The target was an integrase from Spiribacter halobius, possibly a single domain of the protein. Its site was a hydrophobic face formed by helices near the N-terminus, with acidic residues at the rim.

Target sequence: MSVARLNRLVEAVDDPELQEWLRGGLEAWRAGEDLDRALGLSGPQATKARDAAIRRCADLLDRDGALSTWAKAGHVEAAMKHYEGVVWPRRYSLPKRLADTPLKAALHEWMTMETANGVRPIRVQRALYEILCF

Starting minibinder, 80 residues: NDDDDSEEGAILLLIIIILALIGIRAANKKAKSKKEKKKAVKKAVKAAMKELKEAQKKGKISPKQMKTGEKILKYIQSMY

Co-folded model of the target and the binder:
């Protein structure tokens, strides 16, 4: 099976975001990166994905851009603690509620990087603040 | 074989995963509810995991490649 066949299979996925993810991963893998790194699932790449999800949470929680970065970090902390304590434990009973809003989708990705990809958990406002400043 | 991240092993791993995604997308178009979509995702991931384990048993993918495949399948399942 050749790389050309992989490219044709990627075309058949019919989801542009998944296609882009797979194409980017295949390009990096062919360039010599380990496959999990190429797909953003090794340590540094998965950490970047977690941090991007954290920044999206902050943007969604401060639509007007009126909050300080410290205040945004506090709101992000509260949202994730609620998600972790209330939404995530019900993932097998109420799967429709895991990512049914843009904010929950970002929280879901954040949780997934920590639980499925071994990225260090972050729940403290100071650490979240540092990520948001970056 | 067991310790080797061969190109053939990576291609086989990717084929299994991409076919699982194609199946998930097709099943999601047919599903009448989110409960059915979730079931289809779980079934596809389980089937792909079984295929990866068989490939590892036959020496076609390395233990490292098996771990990578598990990571990818967990990520896919978390999307749905």
């Amino acid at each position: 099976m050749s790389v050309a066949r992989l490219n044709r299979l990627v075309e058949a996925v019919d989801d542009p975001e998944l296609q882009e993810w797979l194409r980017g991963g295949l390009e990096a893998w062919r360039a010599g990166e380990d496959l999990d790194r190429a797909l953003g699932l090794s340590g540094p790449q998965a950490t970047k994905a977690r941090d991007a999800a954290i920044r999206r949470c902050a943007d969604l929680l401060d639509r007007d851009g009126a909050l300080s970065t410290w205040a945004k970090a506090g709101h992000v902390e509260a949202a994730m603690k609620h998600y972790e304590g209330v939404v995530w434990p019900r993932r097998y009973s109420l799967p429709k509620r895991l990512a049914d809003t843009p904010l929950k989708a970002a929280l879901h990705e954040w949780m997934t990087m920590e639980t499925a990809n071994g990225v260090r958990p972050i729940r403290v406002q100071r650490a979240l603040y540092e990520i948001l400043c970056f | 074989n067991d310790d080797d991240d061969s190109e053939e092993g990576a291609i086989l791993l990717l084929i299994i995963i991409i076919l699982a995604l194609i199946g998930i997308r097709a099943a999601n178009k047919k599903a009448k509810s989110k409960k059915e979509k979730k079931k289809a995702v779980k079934k596809a991931v389980k089937a792909a995991m079984k295929e990866l384990k068989e490939a590892q048993k036959k020496g076609k993918i390395s233990p490292k490649q098996m771990k990578t495949g598990e990571k990818i399948l967990k990520y896919i399942q978390s999307m749905y």

None of these binders was made or assayed, so all structures and binding effects are predictions.

At the start, binder helix 1 laid Ile11, Leu14 and Ile18 across target Leu6, Leu9, Leu22 and Trp29, while its Arg25 and Lys29 paired with target Asp15 and Asp14. Binder helix 3 covered target Trp21, Leu39 and Leu41. Each trial was built on the best design so far, the baseline, and compared with it.

The first trial, L14V, scored far below the starting design. Binder Leu14 had nestled among target Leu6, Trp29 and Leu35, and with valine no reliable binding pose emerged. The shorter, β-branched side chain probably underfilled this hollow and suited the helix less well.

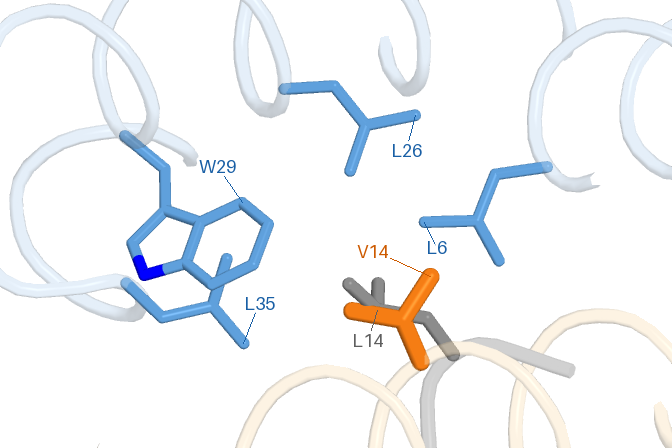
L14V is shown with target Leu6, Leu26, Trp29 and Leu35, with the old side chain gray, the new one orange and target residues blue. These views use one predicted model apiece and draw its polar contacts as dashes; some don't hold up in repeat predictions, and the text doesn't count them.

With K34D, in helix 2, the design was predicted to bind more tightly and became the baseline. The lysine had made no lasting contact, and the aspartate only grazed target Leu94. Elsewhere, binder Leu21 gained target Val13 and binder Tyr75 gained target Thr112. A negative charge may have suited nearby target Lys96, but the direct contacts explained little.

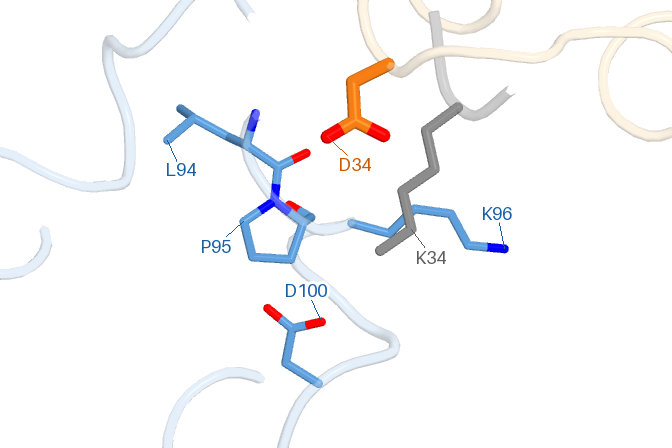
K34D appears beside target Leu94, Pro95, Lys96 and Asp100.

The combination L21I, R25K, K29A and Y75R scored below the baseline. Binder Tyr75 had spanned target Trp21, Leu41, Thr112 and Met113, of which arginine kept only Trp21. Binder Ile21 lost target Leu22, Ala29 gave up the salt bridge to target Asp14, and Lys25 paired with that aspartate instead of target Asp15. The pose also shifted. Thinner hydrophobic packing was a plausible cause, though no single mutation could be blamed.

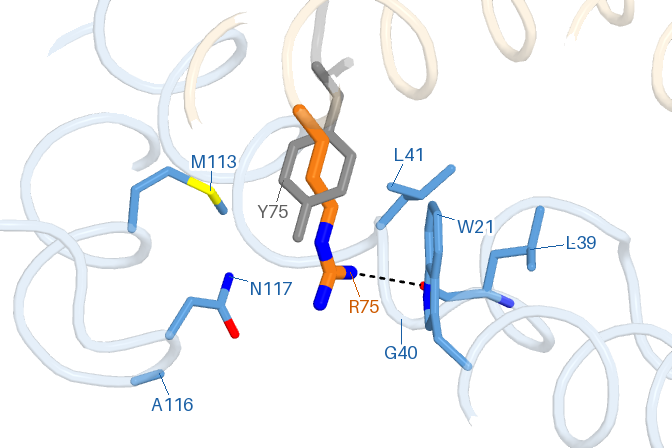
Y75R is drawn with target Trp21, Leu41, Met113 and their neighbors.

Next came I18V, K74S, Y75N and Y80H, a variant predicted to bind far more weakly. It could not be placed with confidence. Binder Ile18 had rested on target Leu9, Val10 and Leu22, Lys74 on target Ala116, and Tyr80 lightly on target Leu18. Shrinking Ile18 while removing the Tyr75 ring probably loosened two binder helices at once.

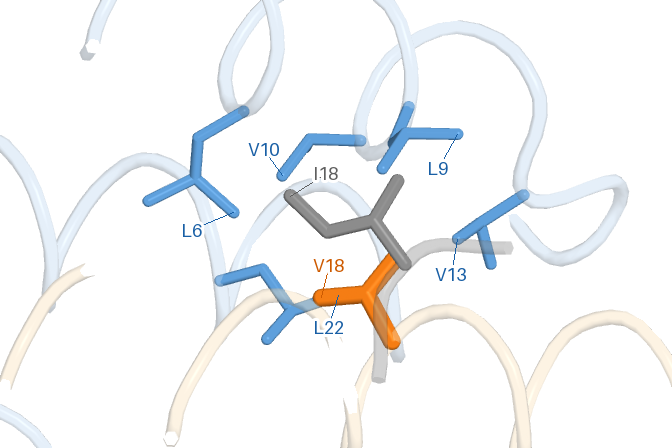
I18V is shown among target Leu6, Leu9, Val10, Val13 and Leu22.

K38A scored about level with the baseline and was not kept. Alanine met target Tyr92 where lysine had lacked a stable partner, but so small a contact apparently added little.

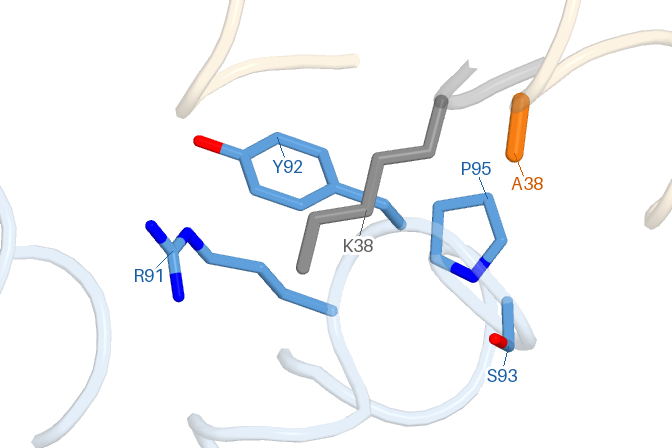
K38A is pictured near target Arg91, Tyr92, Ser93 and Pro95.

Q77K left predicted binding essentially unchanged, and the baseline stood. Binder Gln77 had made no persistent contact, whereas Lys77 hydrogen-bonded to target Tyr92 through its backbone, an interaction that does not require a lysine side chain. Binder Lys38 also settled against that tyrosine.

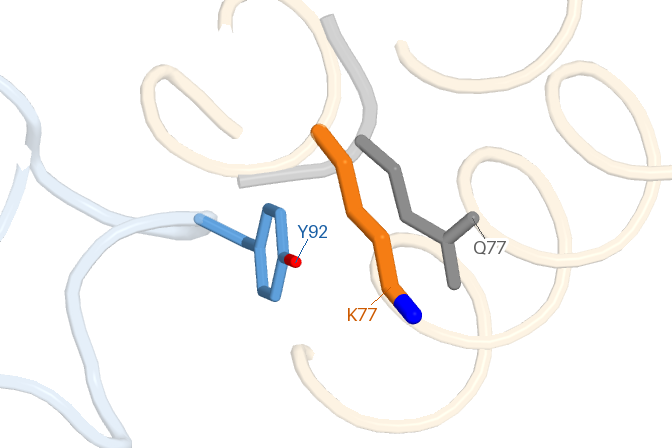
Q77K appears with target Tyr92.

Together, E7L, I22V, K29I and K71F scored far below the baseline. No dependable complex was modelled. Binder Glu7 had lain against target Trp29, and Ile22 against target Ala12 and Val13. The two lysines had formed salt bridges with target Asp14 and Asp36, and Lys71 had also hydrogen-bonded to the backbone of target Leu41. Hydrophobic replacements could supply none of those polar links, which may have helped orient the binder.

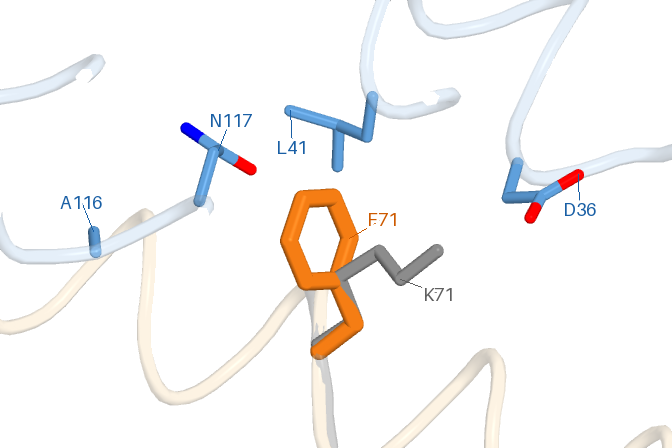
K71F, laid onto the earlier design's pose, is shown with target Asp36, Leu41, Ala116 and Asn117.

A design carrying I15L, L21I, T68I and I76V was predicted to bind about as tightly as the baseline and was set aside. Binder positions 21, 68 and 76 kept their partners, while position 15 moved from target Arg5 and Leu9 to Met1. Binder Leu19 picked up target Leu9, and binder Ile22 lost its packing. These sites seemed to tolerate aliphatic side chains of similar size, although gains and losses may have cancelled.

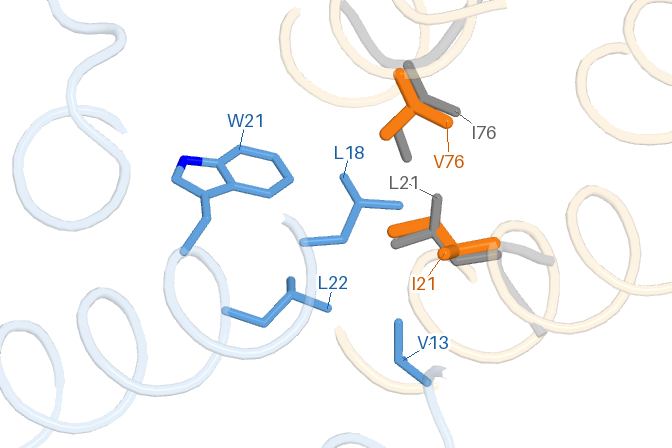
L21I and I76V are drawn with target Val13, Leu18, Trp21 and Leu22.

L21S alone scored far below the baseline. Serine kept the leucine's contact with target Val13 but no longer reached target Leu22. Binder Ile18 lost that leucine too, and binder Arg25 lost its salt bridge to target Asp15. A small polar residue probably left this hydrophobic patch poorly covered.

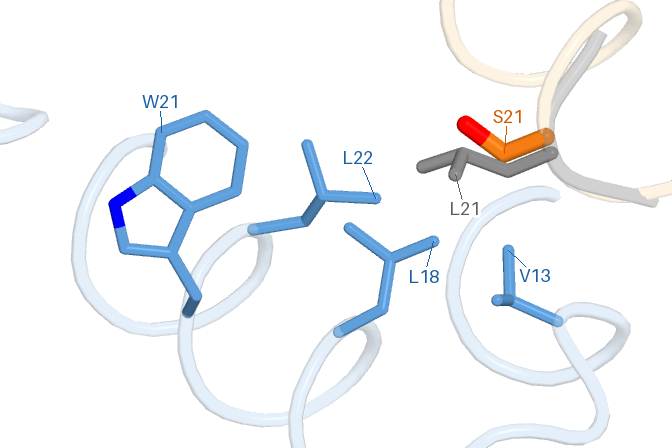
L21S is shown facing target Val13, Leu18, Trp21 and Leu22.

The following trial combined L13I, L21Y, K37Y and M79S and scored above the baseline, so all four were carried forward. Binder Tyr21 kept target Val13, exchanged Leu22 for Leu18 and hydrogen-bonded to target Asp14, as suits a ring with a polar tip at the edge of a hydrophobic patch. Binder Tyr37 lay against target Tyr92 and Leu94, where lysine had found no steady hold. Ser79 traded methionine's packing on target Leu18 for a backbone hydrogen bond to target Lys96, and binder position 13 lost a faint touch on target Leu35. The tyrosines were plausible contributors, but this trial did not separate them from the rest.

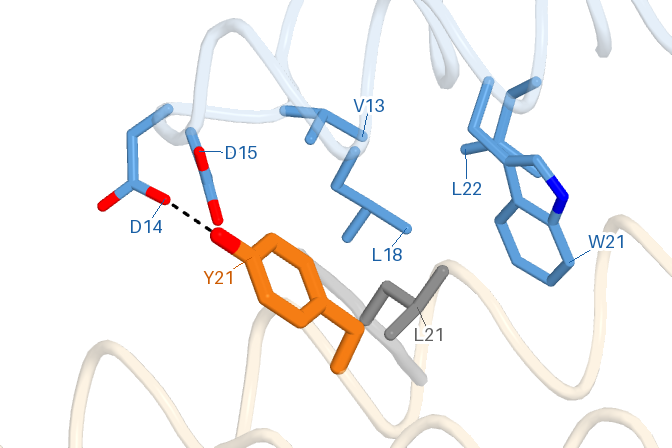
L21Y appears with target Val13, Asp14, Asp15, Leu18, Trp21 and Leu22.

With D5L, E7R, A10G and I72E, the design was predicted to bind far more weakly. Its placement became uncertain. Binder Asp5 had sat near the like charge of target Asp34, Glu7 and Ala10 against target Trp29, and Ile72 on target Leu39. Any relief of repulsion was presumably outweighed by putting a carboxylate on a hydrophobic surface, a flexible glycine in helix 1, or arginine at binder position 7.

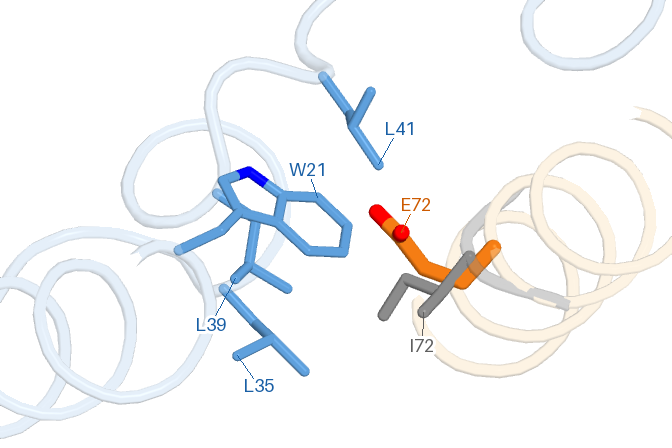
I72E, superimposed on the earlier design's pose, is drawn with target Trp21, Leu35, Leu39 and Leu41.

Y37L scored far below the baseline. Leucine still touched target Tyr92 but lost Leu94, and binder Ile76 came away from target Leu18. This single mutation supported a role for Tyr37, whose broad ring seemed to bridge two target loop residues as leucine could not.

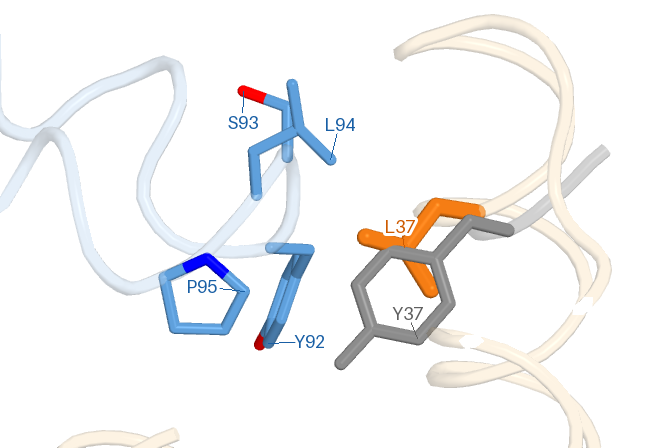
Y37L is shown beside target Tyr92, Ser93, Leu94 and Pro95.

For L19E, Y21I, Y37K and K38V, the prediction was weaker binding. Binder Glu19 stayed on target Leu9 and added a salt bridge to target Arg5, while Val38 retained target Tyr92. However, Ile21 only brushed target Leu18 and Leu22, without the hydrogen bond to Asp14, and binder Lys37 let go of the loop. The added charge pairing apparently could not make up for both tyrosines.

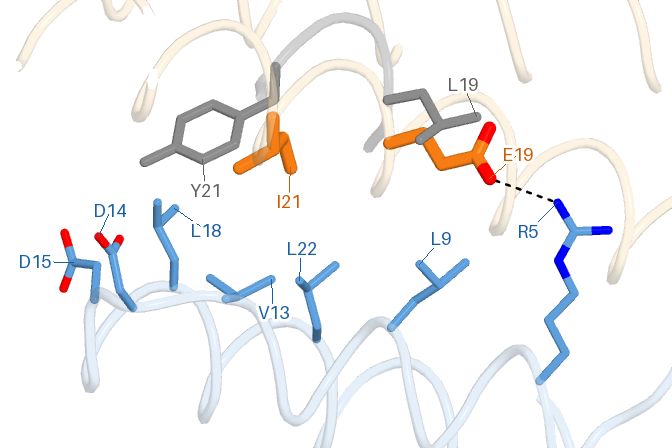
Y21I and L19E are pictured with target Arg5, Leu9, Val13, Asp14, Leu18 and their neighbors.

L14Q scored far below the baseline. Binder Leu14 had been enclosed by target Leu6, Leu26 and Leu35, and the glutamine variant found no convincing pose. Burying an amide among leucines was probably costly. Taken with L14V, this suggested that the position needed both reach and hydrophobicity.

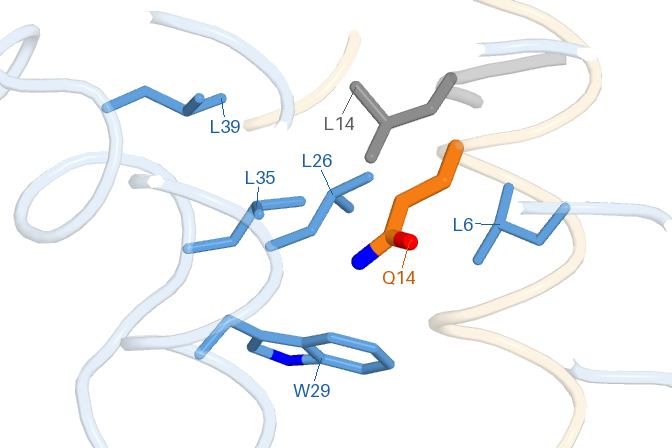
L14Q appears among target Leu6, Leu26, Trp29, Leu35 and Leu39.

The variant with I11L, I72P, K74Y and Y80H was predicted to bind far more weakly. It yielded no trustworthy arrangement on the target. Binder Ile11 had touched target Met1, Leu6 and Trp29, Ile72 target Leu39, and Lys74 target Ala116, while Tyr80 had hydrogen-bonded to target Asp15. Proline disrupting helix 3 was the likeliest cause, though it was not tested alone.

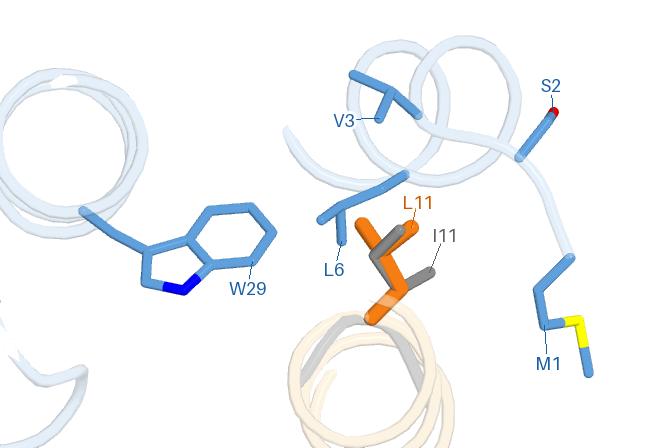
I11L is drawn with target Met1, Ser2, Val3, Leu6 and Trp29.

D34L scored far below the baseline. Binder Asp34 had rested on target Ser93 and hydrogen-bonded to the backbone of target Leu94. Leucine touched target Tyr92 and Ser93 but could not form that bond, and binder Tyr37 lost both its loop contacts. The aspartate thus appeared to hold helix 2 in register with the loop.

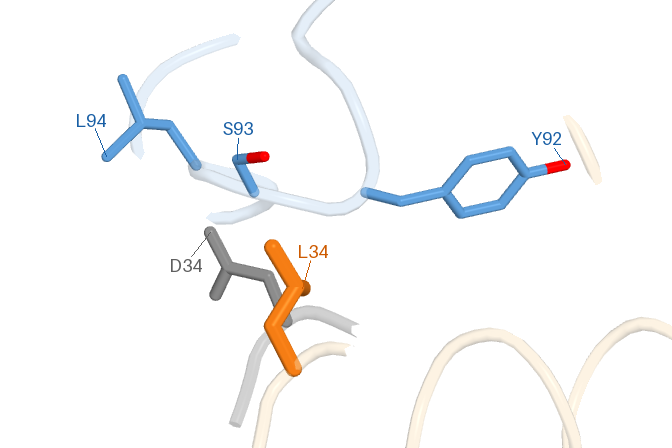
D34L is shown next to target Tyr92, Ser93 and Leu94.

The best design overall carried L13I, L21Y, K34D, K37Y and M79S. It scored far above the start, and its interface was modelled with confidence.

Final sequence: NDDDDSEEGAILILIIIILAYIGIRAANKKAKSDKEYKKAVKKAVKAAMKELKEAQKKGKISPKQMKTGEKILKYIQSSY

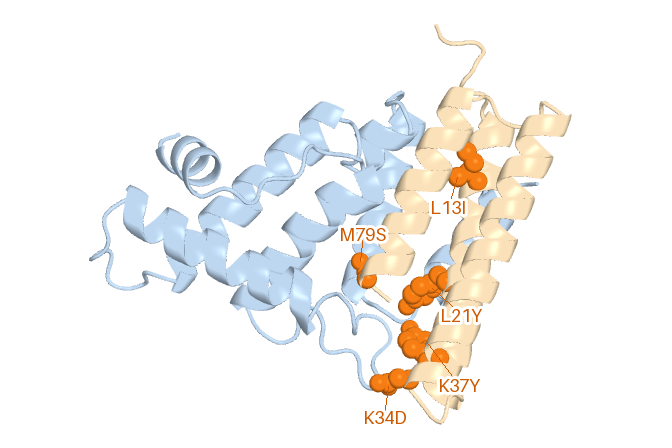
The whole final complex is shown with the target pale blue, the binder pale orange and the side chains that differ from the start as orange spheres.

The predictions favored a binder with a well-filled hydrophobic center and specific polar links around it. Single mutations gave the clearest evidence. Binder position 14 called for leucine rather than valine or glutamine, and position 21 for a bulky, largely nonpolar side chain, with tyrosine also reaching target Asp14. Against the target loop from Tyr92 to Leu94, the preferred binder residues were a hydrogen-bonding aspartate at 34 and tyrosine at 37, and leucine replaced neither.

Combined mutations suggested, less firmly, keeping binder Ile18, Ile72 and Tyr75 on the hydrophobic face, and Arg25, Lys29 and Lys71 opposite the acidic rim. The predictions disfavored designs that put smaller or polar residues in the center, exchanged polar links for hydrophobic bulk, or introduced proline or glycine into the contacting helices.